Reading a minibinder interface, one variant at a time

The target is the antitoxin SocA-like Panacea domain-containing protein from Candidatus Avisuccinivibrio stercorigallinarum: MKAQDLAYAIIDYAQRQRRPVNNISLQHLLFCCALSNYAAREGRLIEDEAFEAWSHGPVIRNIYVEFAHCGARDISKRFDKVQLMPANITKTLNYWLQRGPWDLIDRTCIRNGAWDRSRDPYVRTIIPESYIQEDAQTYGI

The starting design is a 71-residue minibinder: MDEFEELEELFQAFAKAVFKDGSLTKEEIEEVIEFLDEQLDEISSEEPDSEDFRLEFDFFKDFVEELLEEQ

Predicted starting complex, target first:
């Protein structure tokens, strides 16, 4: 899927579940979805953009920039149509939308996981897809 | 509206000014970041939602400061 299509689908799904998300929760959910697809052995979920290892977690830069204007508030953008998500992705969202942001961070920033192996004190590195796959297969989701 | 909700509103208005309007100078951006950083420190750590706000703000702060250094 394209990163933006998945982001919009996640935002819409969360709103329908009455658990709207802010920008950083969206970033962590995107990463959990990418992990879930590898754990289900469905391959690379997000095909057109990479995750970067930021100081506080994995981020898709263009998605972060699109919603940065929300500040800390939940994303209020509404959608007429969104892309259908695979069943394993909606199952992952059902689990993680019930969790607090620290539970998300605990999983996405797990020691020796894809983010942790990619982080650098001076630059926002691209998280290799092979690292995300290894993370999902080692730790589950 | 309590003080926490006022800070959330301020942060959202500031974030819009930075990313939608582009009207603030580097110095103005730095001043508002410092103000929000200080106000978040003054809000009781007993507020459960303050940790979520702090996380959102820290991401924003780190990214915006990097953009300003690239200029």
């Amino acid at each position: 899927m394209k990163a933006q299509d998945l982001a919009y689908a996640i935002i819409d799904y969360a709103q329908r579940q009455r658990r709207p998300v802010n920008n950083i929760s969206l970033q962590h959910l995107l990463f959990c979805c990418a992990l879930s697809n590898y754990a289900a052995r469905e391959g690379r979920l997000i095909e057109d953009e990479a995750f970067e290892a930021w100081s506080h977690g994995p981020v898709i830069r263009n998605i972060y920039v699109e919603f940065a204007h929300c500040g800390a508030r939940d994303i209020s953008k509404r959608f007429d149509k969104v892309q259908l998500m695979p069943a394993n992705i909606t199952k992952t969202l059902n689990y993680w939308l019930q969790r607090g942001p620290w539970d998300l961070i605990d999983r996405t920033c797990i020691r020796n996981g894809a983010w942790d192996r990619s982080r650098d004190p001076y630059v926002r590195t691209i998280i290799p897809e092979s690292y995300i796959q290894e993370d999902a297969q080692t730790y589950g989701i | 509206m309590d003080e926490f909700e006022e800070l959330e509103e301020l942060f959202q208005a500031f974030a819009k000014a930075v990313f939608k309007d582009g009207s603030l100078t580097k110095e103005e951006i730095e001043e508002v970041i410092e103000f929000l950083d200080e106000q978040l420190d003054e809000i009781s750590s007993e507020e459960p939602d303050s940790e979520d706000f702090r996380l959102e703000f820290d991401f924003f702060k780190d990214f915006v400061e990097e953009l300003l250094e690239e200029q």

The binder meets the site with two helices. Helix 1 lies along target residues A68 to R73. Helix 3 runs from target P101 and W102, across a largely hydrophobic patch around I24, W54, V59 and Y64, to the positively charged R124. All the structures and binding outcomes here are computed, not measured.

Each variant is built on the working design, the best so far, which begins as the starting sequence. Mutations are always in the binder.

The first variant is F11→Y + E56→S + D58→S. F11 rests on target G71 and A72, and D58 on target H56. E56 touches target A72 and hydrogen-bonds to N22 and the I24 backbone. According to the structural model, these mutations greatly decrease binding. No reliable bound arrangement emerges, so the cause is unclear.

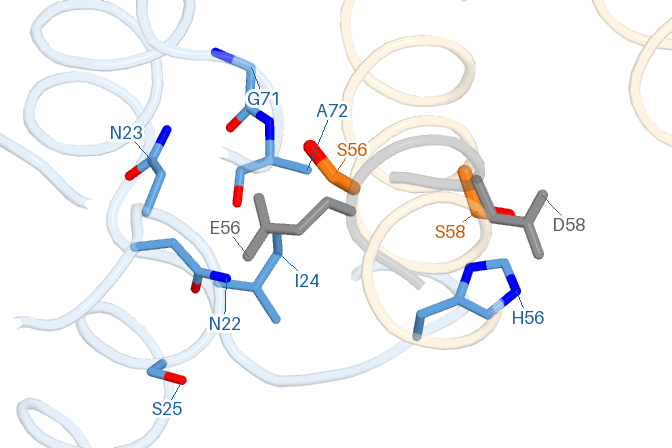
E56→S + D58→S near target N22, I24 and H56, with old side chains gray, new ones orange and target residues blue. In every panel, a dashed line is a polar contact in that particular model; a bond that most other predictions lack is treated as absent in the text.

Next comes F53→Q + E56→G + F63→M. F53 and E56 both touch target A72, while F63 sits against target W54, Y64 and V65. Compared with the working design, the variant produces much looser predicted binding, with no dependable pose. Removing two aromatic rings and putting flexible glycine in a helix could both contribute.

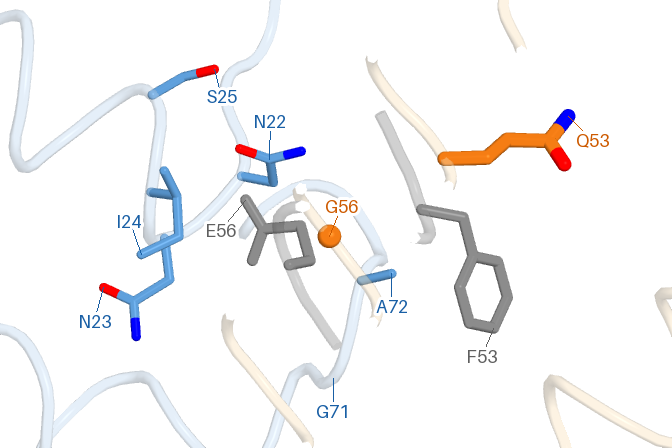
E56→G + F53→Q, overlaid on the earlier pose, near target N22, I24 and A72.

F19→H + E56→N + D58→Y changes the ring lying on target A68, along with the acids facing target N22 and H56. The computed verdict is strongly affinity-reducing. The binder's placement becomes uncertain, and no single mutation can be blamed.

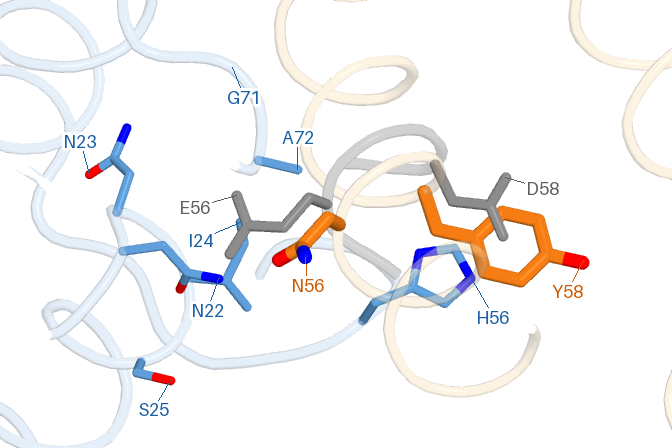
E56→N + D58→Y beside target N22, I24, H56 and A72.

In Q12→I + P48→S, the original glutamine touches target C70 and hydrogen-bonds to R73, while the proline has no lasting contact. Engineered into the working design, the pair is predicted to loosen binding sharply. Isoleucine cannot make that hydrogen bond, but without a trustworthy structure the drop remains unexplained.

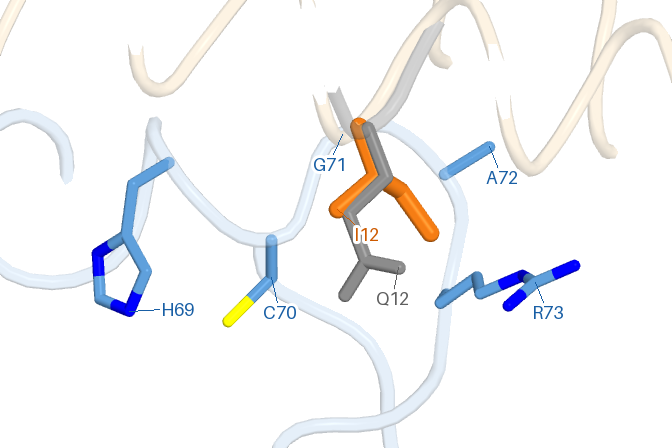
Q12→I, overlaid on the earlier pose, near target C70 and R73.

D58→E + E66→D lengthens the acid on target H56 and shortens the one forming a salt bridge with target R124. With these mutations, the target is expected to find the binder a far looser partner. Yet both contacts survive, and new salt bridges join binder D66 to target R61 and binder D62 to target R124. Meanwhile, binder Q12 leaves target C70 and binder F59 leaves target W54. The contacts offer no clear explanation, but extra salt bridges evidently do not guarantee a better prediction.

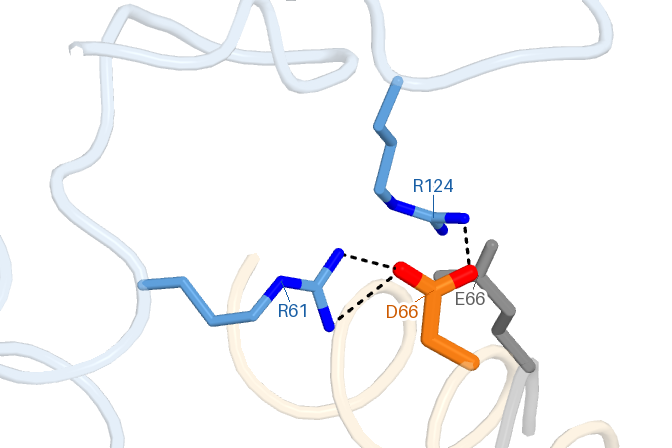
E66→D with target R61 and R124.

F11→D + Q12→E + K20→G alters helix 1, where F11 meets target G71 and A72, Q12 meets C70 and R73, and K20 meets H69. The model predicts a large decrease in binding and cannot place the binder with confidence. Trading an aromatic ring for a charge at a packed position may be part of the cost.

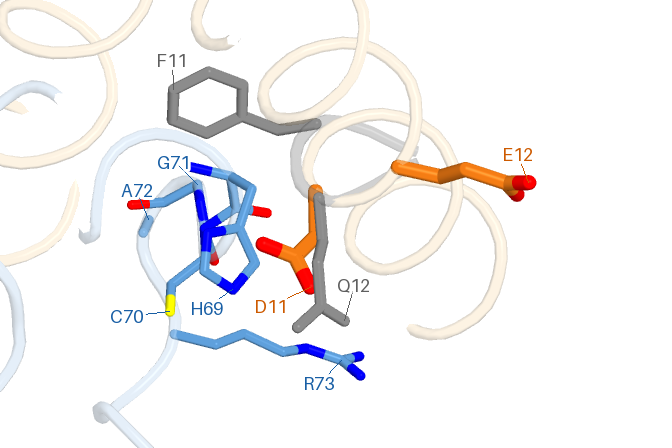
F11→D + Q12→E, overlaid on the earlier pose, along target H69 to R73.

Q12→M + L55→K replaces the glutamine at target R73 and the leucine against target I24 and I105. Relative to the working design, modelled binding is much looser, and the pose is unresolved. A charged lysine plausibly suits those two isoleucines poorly, though its effect is not isolated.

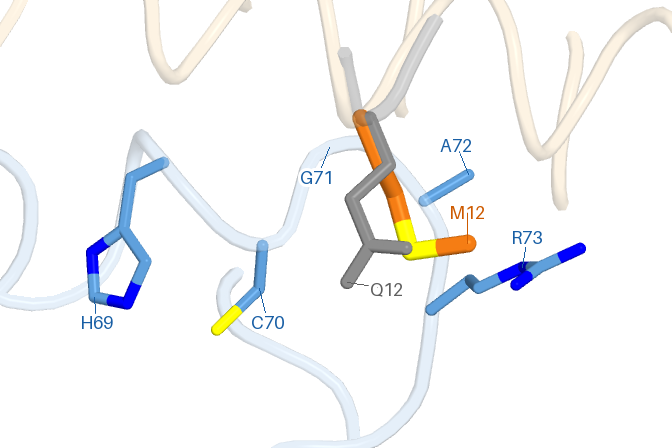
Q12→M, overlaid on the earlier pose, near target C70 and R73.

In D58→T + F60→Q, the aspartate touches target H56, and the phenylalanine's backbone hydrogen-bonds to target Y64. The prediction reads as strongly affinity-reducing, with no reliable complex. Glutamine has the same backbone, so any harm at position 60 might come from losing a ring that supports the binder's fold.

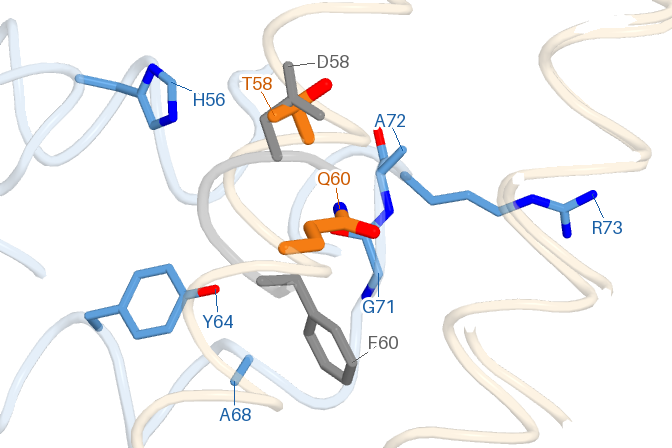
F60→Q + D58→T, overlaid on the earlier pose, near target H56, Y64 and A68.

Q12→I + D58→K + F59→W changes contacts with target R73 and H56, plus the ring nestled among target I24, W54, H56 and V59. Built into the working design, the set loosens predicted binding greatly. Tryptophan may be too bulky for that pocket, though there is no firm pose to check.

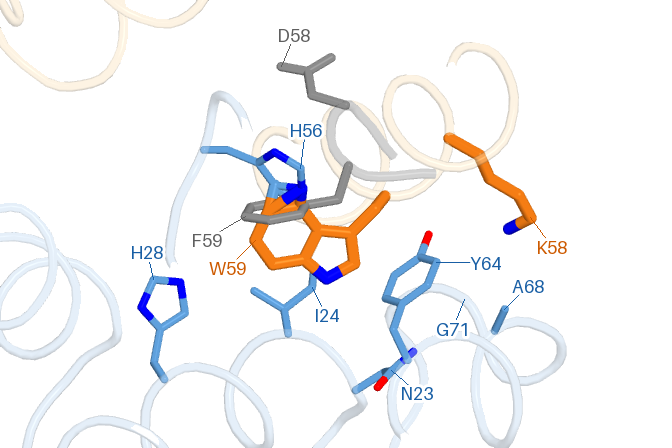
F59→W + D58→K among target I24, H28, H56 and Y64.

K20→P + E51→D + E56→R involves the lysine on target H69 and the glutamates hydrogen-bonded to target W102 and N22, respectively. The target is predicted to find this a much looser partner, with no settled position. Proline may distort helix 1, and arginine may crowd the space at position 56.

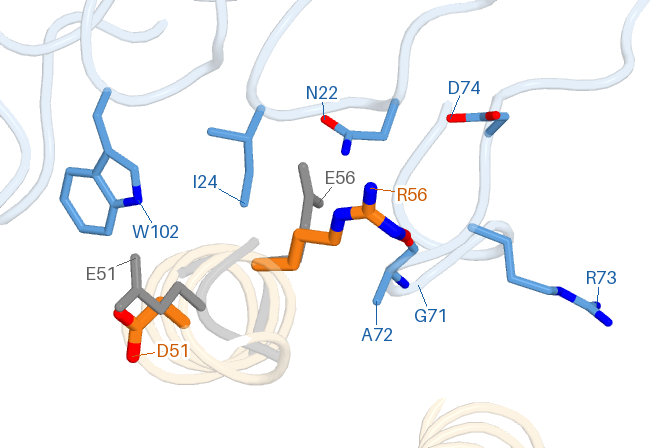
E56→R + E51→D near target N22, I24, R73 and W102.

In E8→L + E56→D + E66→K, E8 only grazes target R73, E56 bonds to target N22 and I24, and E66 pairs with target R124. According to the model, binding decreases steeply and the pose becomes unreliable. Repulsion between the new lysine and target R124 is one plausible contributor.

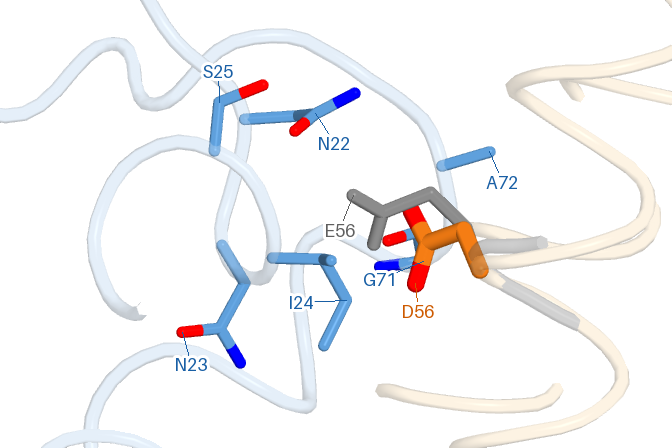
E56→D, overlaid on the earlier pose, near target N22, I24 and A72.

A15→L + E51→A + E66→Y changes the small residue against target H69 and the acids at target W102 and R124. Against the working design, it produces far looser computed binding. No clear pose results, though crowding by leucine and loss of the salt bridge are both possible causes.

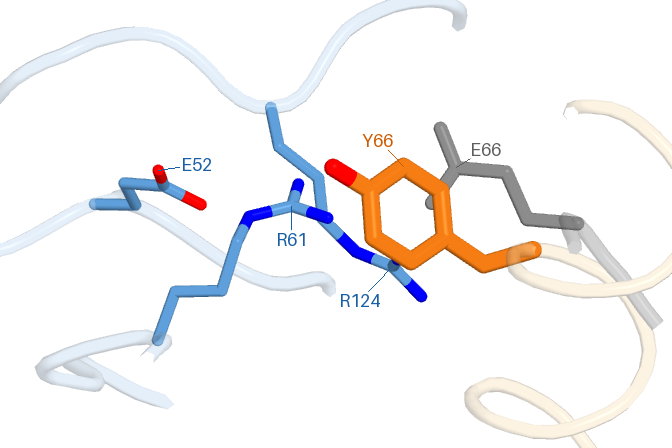
E66→Y, overlaid on the earlier pose, with target E52, R61 and R124.

D52→M + E56→T replaces the aspartate on target P101 and the glutamate bonded to target N22 and I24. The computed verdict is affinity-enhancing, and both mutations enter the working design. M52 reaches target W102 as well as P101, while T56 stays against target I24 and A72 without the old hydrogen bonds. Binder L55 shifts from target I24 and I105 to H56 and W102, and binder E51 loses its hydrogen bond to W102. Replacing two charges beside hydrophobic surface probably outweighs the lost bonds, although the credit belongs to the pair.

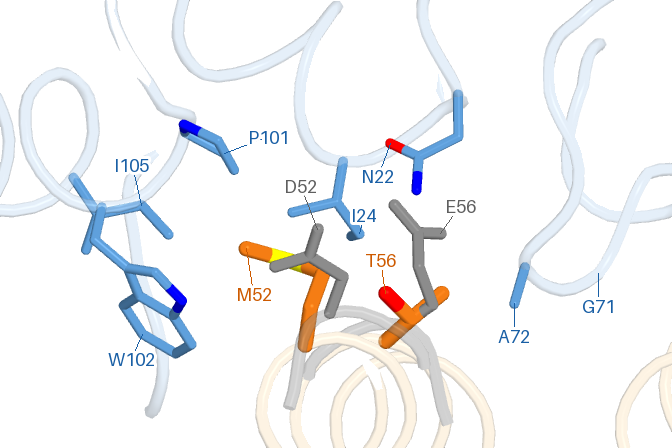
E56→T + D52→M near target I24, A72, P101 and W102.

M52→V + D58→S shortens that methionine on target P101 and W102, and the aspartate on target H56. Engineered into the working design, the pair is predicted to loosen binding greatly. V52 keeps only P101, while S58 still touches H56. Binder L55 trades target W102 for I105, binder D62 moves its hydrogen bond from target H56 to S55, and binder E66 gains a salt bridge to target R61. Uncovering the tryptophan is a likely cost, though S58 may contribute.

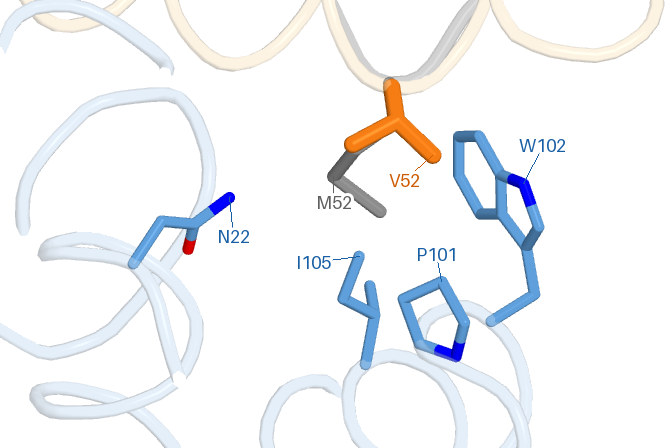
M52→V beside target P101, W102 and I105.

In Q12→I + E51→R + D62→E, Q12 hydrogen-bonds to target R73, E51 rests on target W102, and D62 bonds to target H56 and, through its backbone, R124. The target is expected to find this an essentially unchanged partner, so the mutations are not kept. I12 and R51 retain the packing. E62 touches target W54, hydrogen-bonds to S55 and forms a salt bridge with R124, while binder E8 and E66 gain bridges to target R73 and R61. These gains may simply offset the lost hydrogen bonds.

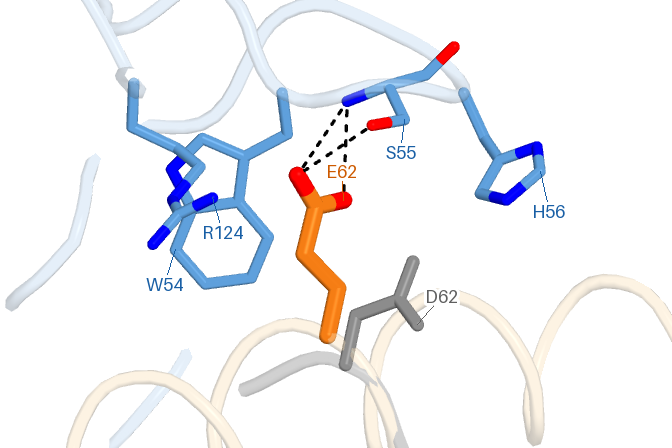
D62→E with target W54, S55, H56 and R124.

P48→S + E51→R + F63→Y changes a proline with no stable contact, the glutamate on target W102, and the ring on target W54, Y64 and V65. Compared with the working design, it produces tighter predicted binding, and all three mutations are carried forward. S48 hydrogen-bonds to target W102, while R51 and Y63 keep their predecessors' partners. Binder F19 reaches target V65, binder L55 regains target I24, and binder T56 bonds to target N22. A better fit around the tryptophan may help seat both helices.

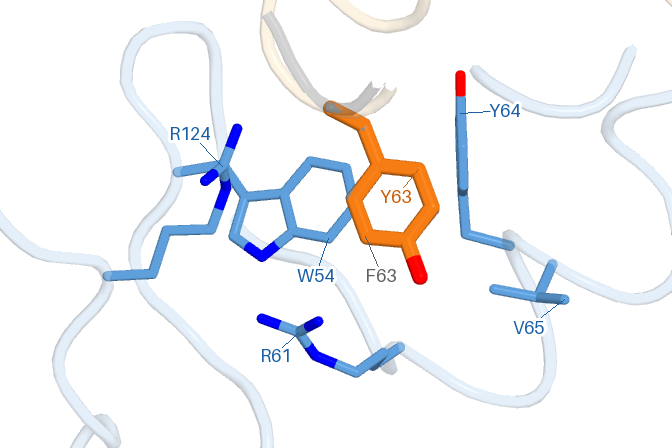
F63→Y among target W54, R61, Y64 and V65.

E8→I + Q12→M + F60→L alters the glutamate brushing target R73, the glutamine bonded to it, and the residue whose backbone bonds to target Y64. The prediction is strongly affinity-reducing, and the binder has no dependable placement. Losing polar partners for the arginine could matter, as could losing the ring at position 60.

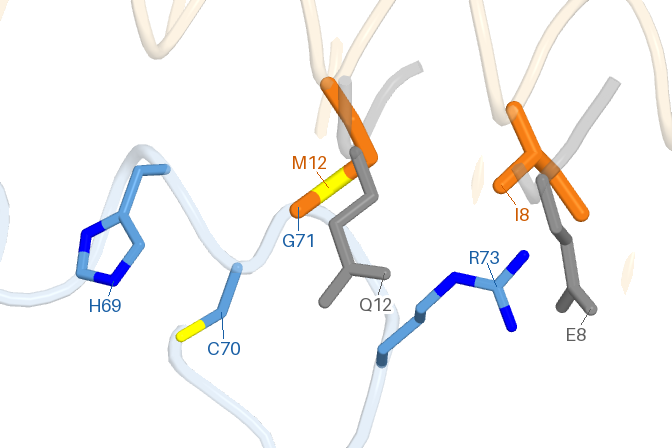
Q12→M + E8→I near target H69, C70 and R73.

In F59→Y + D62→E + E70→K, F59 sits among target I24, W54, H56, G57 and V59, D62 bonds to target H56 and R124, and E70 has no regular partner. Engineered into the working design, the set tightens predicted binding and is kept. Y59 hydrogen-bonds to target H28 and the H56 backbone, and trades contact with G57 for Y64. E62 bonds to the side chain and backbone of target S55 and forms a salt bridge with R124, while K70 stays unengaged. Binder Y63 and E66 also settle against target R61 and R124, respectively. The tyrosine hydroxyl plausibly satisfies polar groups within a largely hydrophobic pocket, though no variant tests it alone.

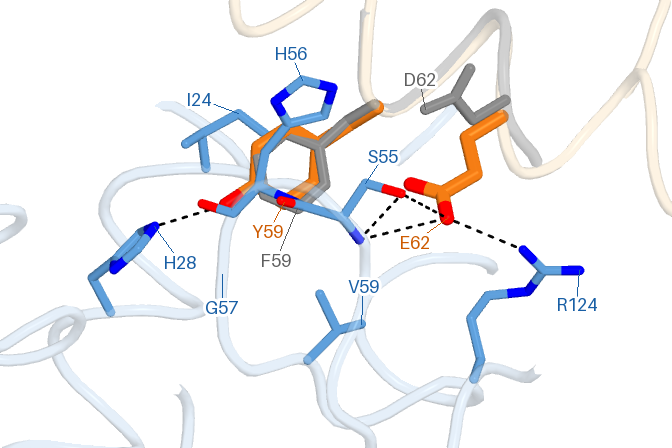
F59→Y + D62→E with target H28, S55, H56 and R124.

The best design overall carries P48→S + E51→R + D52→M + E56→T + F59→Y + D62→E + F63→Y + E70→K. Its interface is confidently modelled, and it is predicted to bind far better than the start.

Its sequence is: MDEFEELEELFQAFAKAVFKDGSLTKEEIEEVIEFLDEQLDEISSEESDSRMFRLTFDYFKEYVEELLEKQ

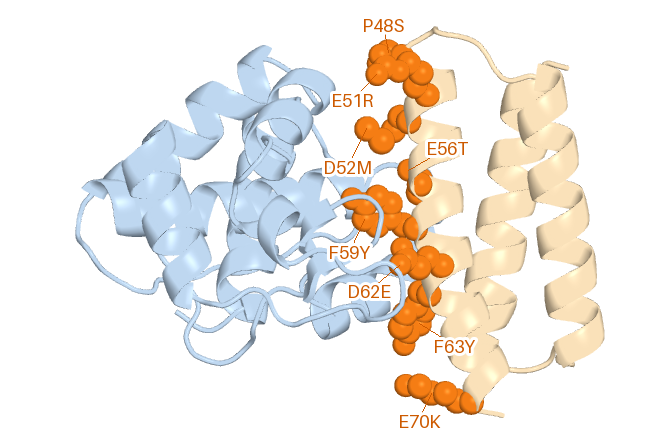
The final complex, with the target pale blue, the binder pale orange and side chains that differ from the start as orange spheres.

The predictions favor a binder whose helix 3 covers hydrophobic surface and adds well-placed polar contacts. Around target P101 and W102, that means serine at 48, arginine at 51, methionine at 52 and leucine at 55. In the middle, they favor threonine at 56 against target I24 and A72, tyrosine at 59 reaching target H28, and an aromatic ring at 63. Glutamates at 62 and 66 then meet target S55, R61 and R124. Binder F53, D58 and F60 stay as they began, as does the helix 1 face of F11, Q12, A15, K16, F19 and K20.

The predictions disfavor variants that put charge at 11 or 55, add bulk at 15, place tryptophan at 59, shorten 52 to valine, strip out interface rings, or replace the acids at 58 and 66. Because mutations always come in groups, these preferences depend on context: P48→S appears in both a large predicted loss and a gain, and of the replacements tried for binder E56, only threonine, alongside methionine at 52, is part of an improvement.